Client: The target is amicyanin-alpha from Methylorubrum extorquens.

Target sequence: AGALEAVQEAPAGSTEVKIAKMKFQTPEVRIKAGSAVTWTNTEALPHNVHFKSGPGVEKDVEGPMLRSNQTYSVKFNAPGTYDYICTPHPFMKGKVVVE

Starting minibinder sequence: NNHVHFSEEEREYYGKIAARKVWRGGLSEELKNFARLFIRENDKDDGDEVDEKEIDREAKRFVKTVKSEEELSQFFEYAAEEKGYLFAEFLKKL

Here is the predicted structure of the unmutated complex.
């Protein structure tokens, strides 16, 4: 399995990051390797999660555009810091710190 | 510290006013220039290297992807919260 894996359904116990008001509402998330993060867009504007750096992110890893109430879940297998943005809104920044 | 502080009510009010002027006035170039400044200052505040070509591409993409006056209002409200001094200067030019 790669350093990060998109998964179809939110795993039990995944950490939720809500997207609202042009922000990732939990901009820094700390998890253990093997755990997942689930982003939920709670506003009408579409948003995505676009990884710019981190283990296994040699090129950009651009997640799907999320409409209202849509989710994106990623399991993180390799320790390190994964920085991300929203593609059309690059000032929207967040990170996942995997220990 | 470059804080110009807008209250929640002020951010909402002035965000809507700015969005209306920009959207209805077709002020695409002015919006692009503000977005460029906003992204540049955001990168500096995060300790990131300032890459002017990338910032220009990001500002152009932002302007192209804005689909409504409401999206602009939400952006300006956010800008007022995050970089009040930049938003205040932008308001003066409108």
């Amino acid at each position: 399995a790669g350093a990060l894996e998109a998964v179809q359904e939110a795993p039990a116990g995944s950490t939720e990051v809500k997207i609202a008001k042009m922000k990732f509402q939990t901009p820094e998330v700390r998890i253990k390797a093997g755990s997942a993060v689930t982003w939920t867009n709670t506003e009408a504007l579409p948003h995505n999660v676009h990884f710019k750096s981190g283990p296994g992110v040699e090129k950009d890893v651009e997640g799907p555009m999320l409409r209202s109430n849509q989710t994106y879940s990623v399991k993180f297998n390799a320790p390190g810091t994964y920085d991300y943005i929203c593609t059309p809104h690059p000032f929207m920044k967040g990170k996942v710190v995997v220990e | 510290n470059n804080h110009v502080h807008f209250s929640e009510e002020e951010r909402e009010y002035y965000g809507k006013i700015a969005a209306r002027k920009v959207w209805r006035g077709g002020l695409s170039e002015e919006l692009k220039n503000f977005a460029r400044l906003f992204i540049r200052e955001n990168d500096k505040d995060d300790g990131d290297e300032v890459d002017e070509k990338e910032i220009d591409r990001e500002a152009k993409r932002f302007v192209k992807t804005v689909k409504s006056e409401e999206e602009l209002s939400q952006f300006f409200e956010y800008a007022a919260e995050e970089k009040g001094y930049l938003f205040a200067e932008f308001l003066k030019k409108l």

Consultant: All structures and outcomes here come from comparing computer predictions, not from measurement.

Client: What does N42→D + F62→T + E71→Y do to the binder?

Consultant: This mutant ranks lower. In the starting design, binder N42 rests on target F91, binder F62 lies against target H89 and F91, and binder E71 touches target L45 and hydrogen bonds to target H89. The mutant has no reliable predicted placement, so its contacts are unknown, and no one mutation can be blamed. The start remains the parent sequence.

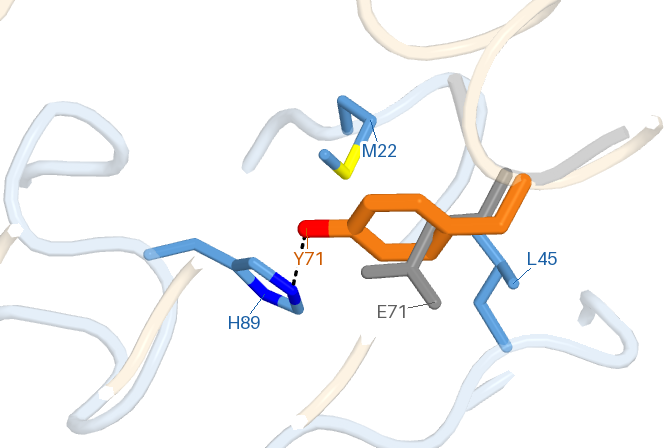
E71→Y near target M22, L45 and H89, with the old side chain gray, the new one orange and target residues blue. In every panel, a dashed line is a polar contact in that particular model; some don't hold up in repeat predictions, and the text doesn't count them.

Client: How about D48→R + E71→T?

Consultant: Predicted affinity falls sharply, and the pair is dropped. It replaces two acidic binder side chains: D48, which forms a salt bridge from a loop to target K93, and E71, the partner of target H89. Losing both may cost the binder its anchors, but the modelled complex is too uncertain to show what the replacements do.

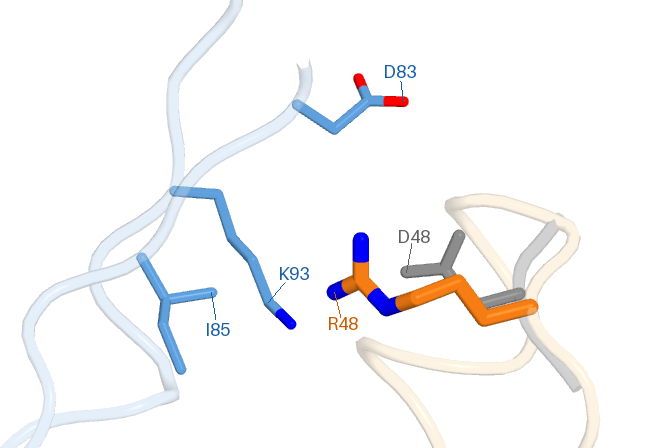
D48→R near target D83, I85 and K93, with the old binder laid onto the new pose.

Client: And E71→T alone?

Consultant: It ranks lower, so the parent sequence stays. Threonine is shorter than glutamate and probably cannot reach from helix 4 to bond with target H89. That suggests the bond matters in this background, though again the binder cannot be placed with confidence.

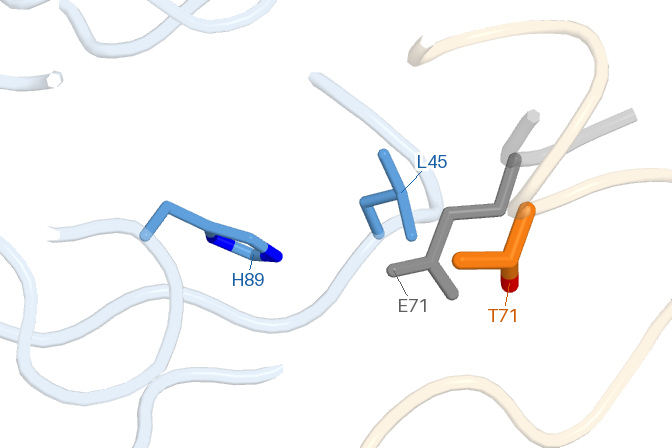
E71→T beside target L45 and H89.

Client: What happens with L37→E?

Consultant: Predicted affinity is essentially unchanged, and the mutation is not kept. Neither leucine nor glutamate at this helix 2 position makes lasting contact with the target. Nearby, binder I39 loses its contact with target P90, at no evident cost.

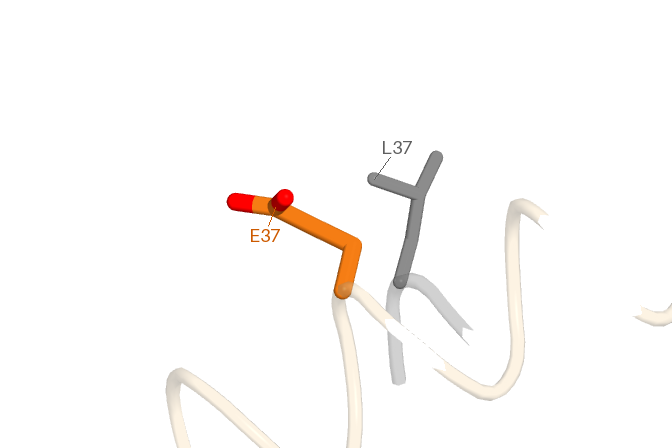
L37→E, with no target residue close enough to be drawn.

Client: What about E58→V + E81→W?

Consultant: The mutant ranks far lower and is set aside. In the parent sequence, E58 on helix 3 leans on target P90, while E81 on helix 4 forms a salt bridge with target K23. Tryptophan cannot supply that charge pairing, which may contribute. With no dependable structure and two mutations at once, the cause stays open.

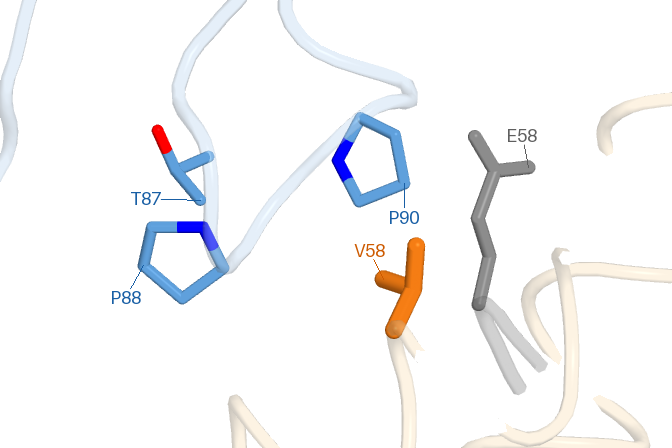
E58→V near target T87, P88 and P90.

Client: How does E71→T + Q74→M + Y78→F fare?

Consultant: Predicted affinity rises slightly, and this becomes the parent sequence. All three sit on binder helix 4. T71 still touches target L45 but lacks the hydrogen bond to target H89. M74 lies against target E43, whereas Q74 lies against target L45. F78 keeps tyrosine's contacts with target M22, K23 and F91, giving up a hydrogen bond to the F91 backbone.

Since E71→T alone ranks lower, one or both of the other mutations apparently compensate. Less polar side chains may suit this largely hydrophobic patch, but their contributions cannot be separated.

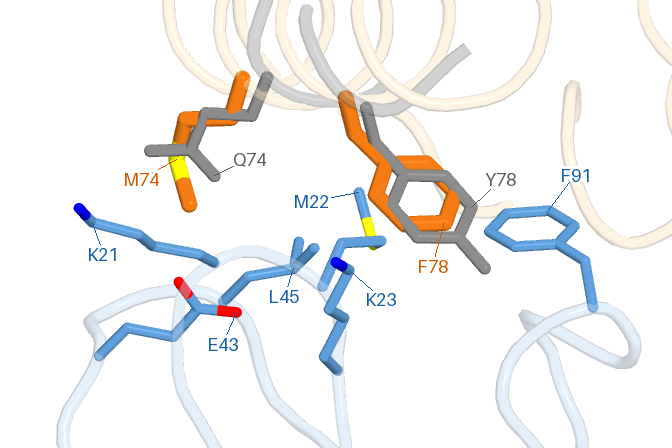
Y78→F and Q74→M among target K21, M22, K23, E43, L45 and F91.

Client: What does T65→W do?

Consultant: It probably ranks lower, and threonine stays. Binder T65, on helix 3, touches target P88. Tryptophan keeps that contact and also reaches target M65, so the contacts do not explain the likely decline.

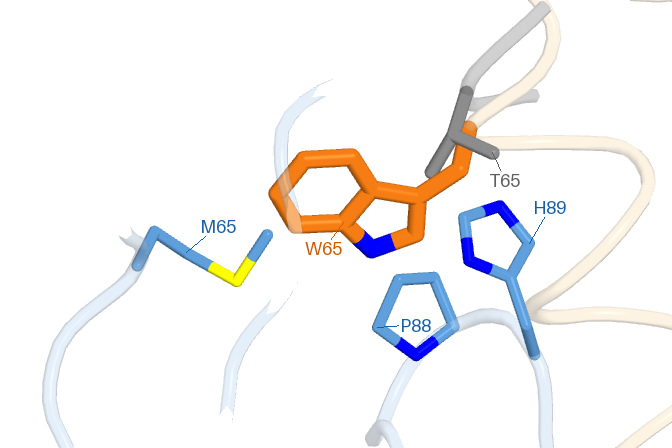
Binder T65→W beside target M65, P88 and H89.

Client: And N42→M?

Consultant: Predicted affinity rises, so M42 joins the parent sequence. Both side chains reach from helix 2 onto target F91, but methionine's flexible, nonpolar chain is plausibly a better partner for an aromatic ring than asparagine's amide, which is costly to pull from water. The gain comes despite two lost salt bridges, binder D46 to target K93 and binder E82 to target K23.

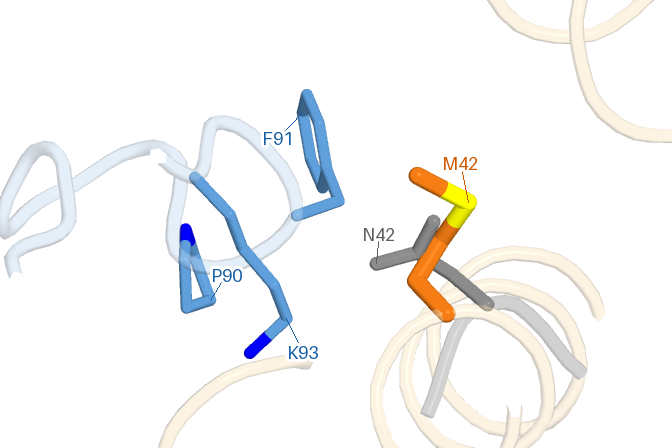
N42→M near target P90, F91 and K93.

Client: What comes of D46→F + D48→R?

Consultant: This mutant ranks higher, and both mutations carry forward. Binder D46, on helix 2, touches only target K93. F46 adds target P27, and its backbone hydrogen bonds to target K95. In the binder's loop, R48 trades aspartate's salt bridge with target K93 for one with target D83. It lies against both residues and hydrogen bonds to the backbone of target Y84 and G94. Elsewhere, binder I39 gains contact with target F91, and binder M42 with target K93.

Broader coverage of the target's strands seems to outweigh placing arginine near a positive lysine, although this comparison cannot divide the credit. D48→R also appears in an earlier mutant that ranks far lower, so the accompanying residues matter.

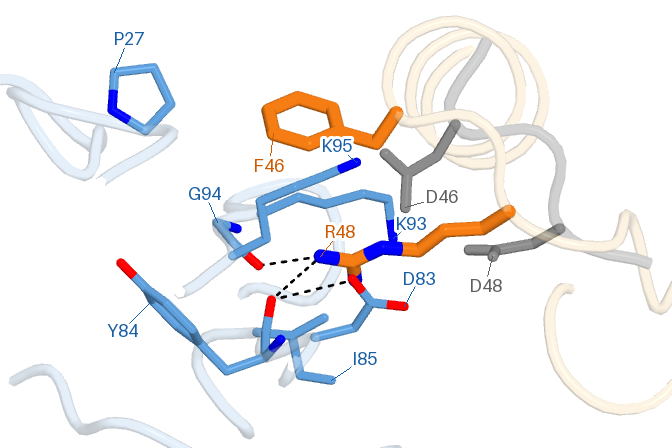
D48→R and D46→F with target P27, D83, Y84, K93, G94 and K95.

Client: What is the effect of F38→I?

Consultant: Predicted affinity rises, making this the parent sequence. Binder F38, on helix 2, sits against target F91, while the smaller isoleucine only grazes it. Binder E81 also regains its salt bridge to target K23. Less bulk may let neighboring side chains settle more comfortably, but the contacts at position 38 do not themselves account for the gain.

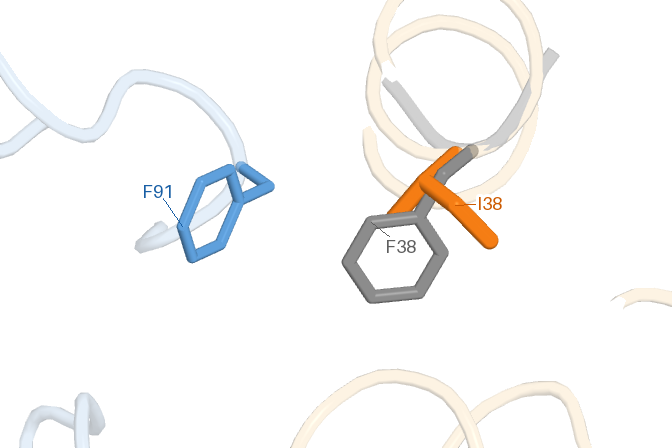
F38→I beside target F91.

Client: What about F46→D?

Consultant: It ranks lower, so F46 is retained. In the current parent sequence, the ring covers target P27, K93 and G94. Aspartate loses those contacts and brings a negative charge near target D83. Binder R48 also loses its salt bridge to D83, and binder F78 its contact with target M22. New contacts from binder R61 to target P88 and binder E82 to target K23 do not make up the difference. This single mutation shows that position 46 matters in its own right, probably through both packing and charge.

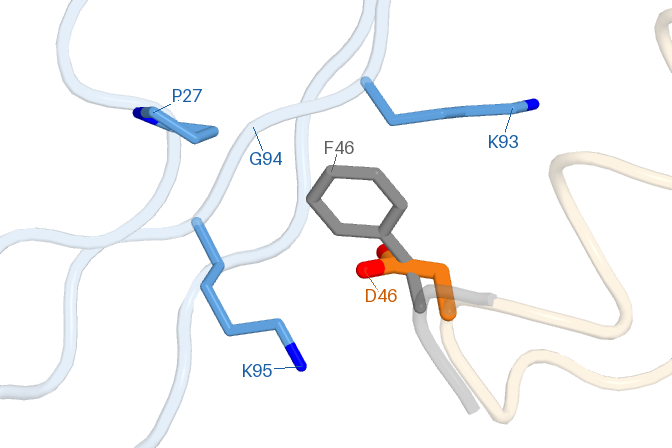
F46→D near target P27, K93, G94 and K95.

Client: How does R48→E + F78→M + Y85→F compare?

Consultant: Predicted affinity falls, and none is kept. Binder E48 pairs with target K93, but sits near the like charge of target D83 and lacks arginine's hydrogen bonds to the target backbone. Binder M78 touches the same residues as F78, while position 85, on binder helix 5, has no persistent contact either way. Binder I38, M42 and F46 also shift their contacts. Position 48 is a plausible cause, though losing the aromatic ring at 78 could matter too.

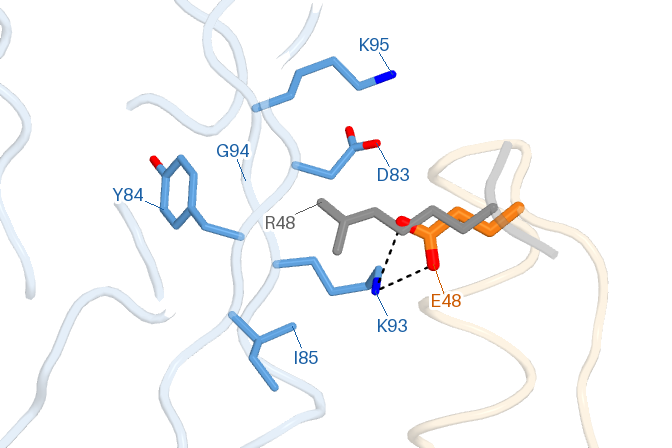
R48→E among target D83, Y84, K93 and G94.

Client: And F46→A + R48→D + T71→E?

Consultant: That combination ranks lower, leaving the parent sequence as it is. Binder A46 touches target K93 and makes a backbone hydrogen bond to target K95, but no longer covers target P27 or G94. Binder D48, like glutamate, pairs with target K93 while sitting close to acidic target D83. Binder R61 and T65 lose contact with target T87 and P88, respectively.

In return, binder E71 recovers its hydrogen bond to target H89, and binder I38 and M42 settle onto target F91. The losses at 46 and 48 may outweigh those gains.

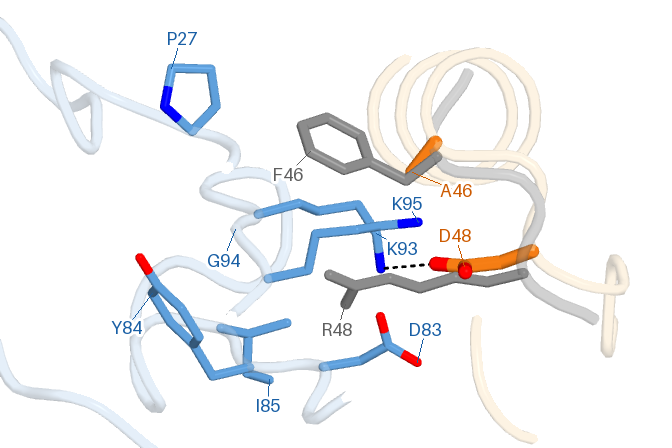
R48→D and F46→A with target P27, D83, Y84, K93, G94 and K95.

Client: What does R48→H do?

Consultant: The ranking holds about level, and R48 stays. Histidine still lies against target D83 and K93 and hydrogen bonds to the backbone of target G94. It lacks the salt bridge and the bond to target Y84, but also avoids arginine's charge repulsion with K93. This suggests that the salt bridge is dispensable when the packing and a backbone bond remain.

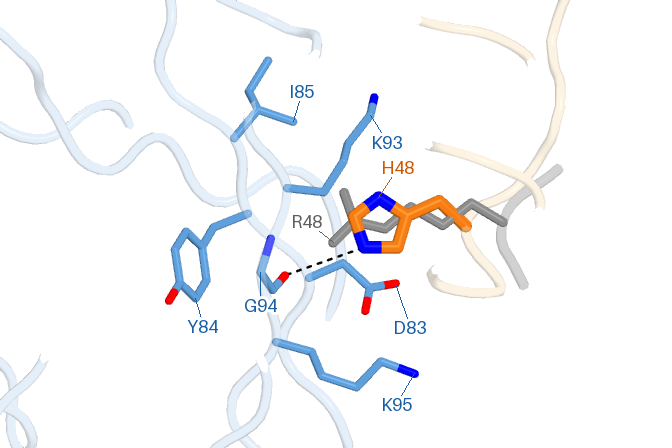
R48→H among target D83, Y84, K93 and G94.

Client: Which design ranks highest overall?

Consultant: The one carrying F38→I + N42→M + D46→F + D48→R + E71→T + Q74→M + Y78→F. It ranks far higher than the start, and its interface is predicted with confidence.

Final sequence: NNHVHFSEEEREYYGKIAARKVWRGGLSEELKNFARLIIREMDKDFGREVDEKEIDREAKRFVKTVKSEETLSMFFEFAAEEKGYLFAEFLKKL

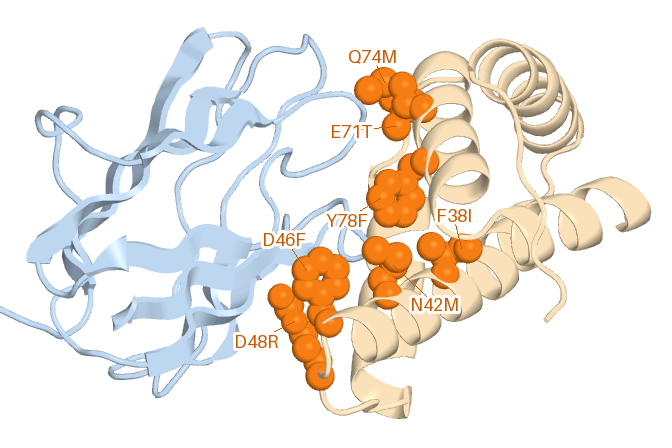
The whole final complex, with the target pale blue, the binder pale orange and side chains that differ from the start as orange spheres.

Client: What does this target want from a binder?

Consultant: The predictions favor nonpolar coverage of its loops. Binder I39, F62, F75 and F78 gather around target F91, and binder T71 and M74 meet target L45. Nearby on the binder, methionine is preferred to asparagine at 42 and isoleucine to phenylalanine at 38, so larger is not always better.

Toward the target's strands, they favor phenylalanine at binder position 46 and, at 48, a side chain such as arginine or histidine that both packs and hydrogen bonds to the backbone. Salt bridges complete the modelled interface: binder D43 with target K93, binder E54 with target K52, and binder E81 and E82 with target K23, though none of these binder residues is varied alone.

The predictions argue against acidic residues near target D83, clearly at binder position 46 and, once F46 is present, possibly at 48. Tryptophan at binder position 65 is probably best avoided too. Replacing binder E58, F62 or E81 calls for caution, although that evidence comes only from combined mutations.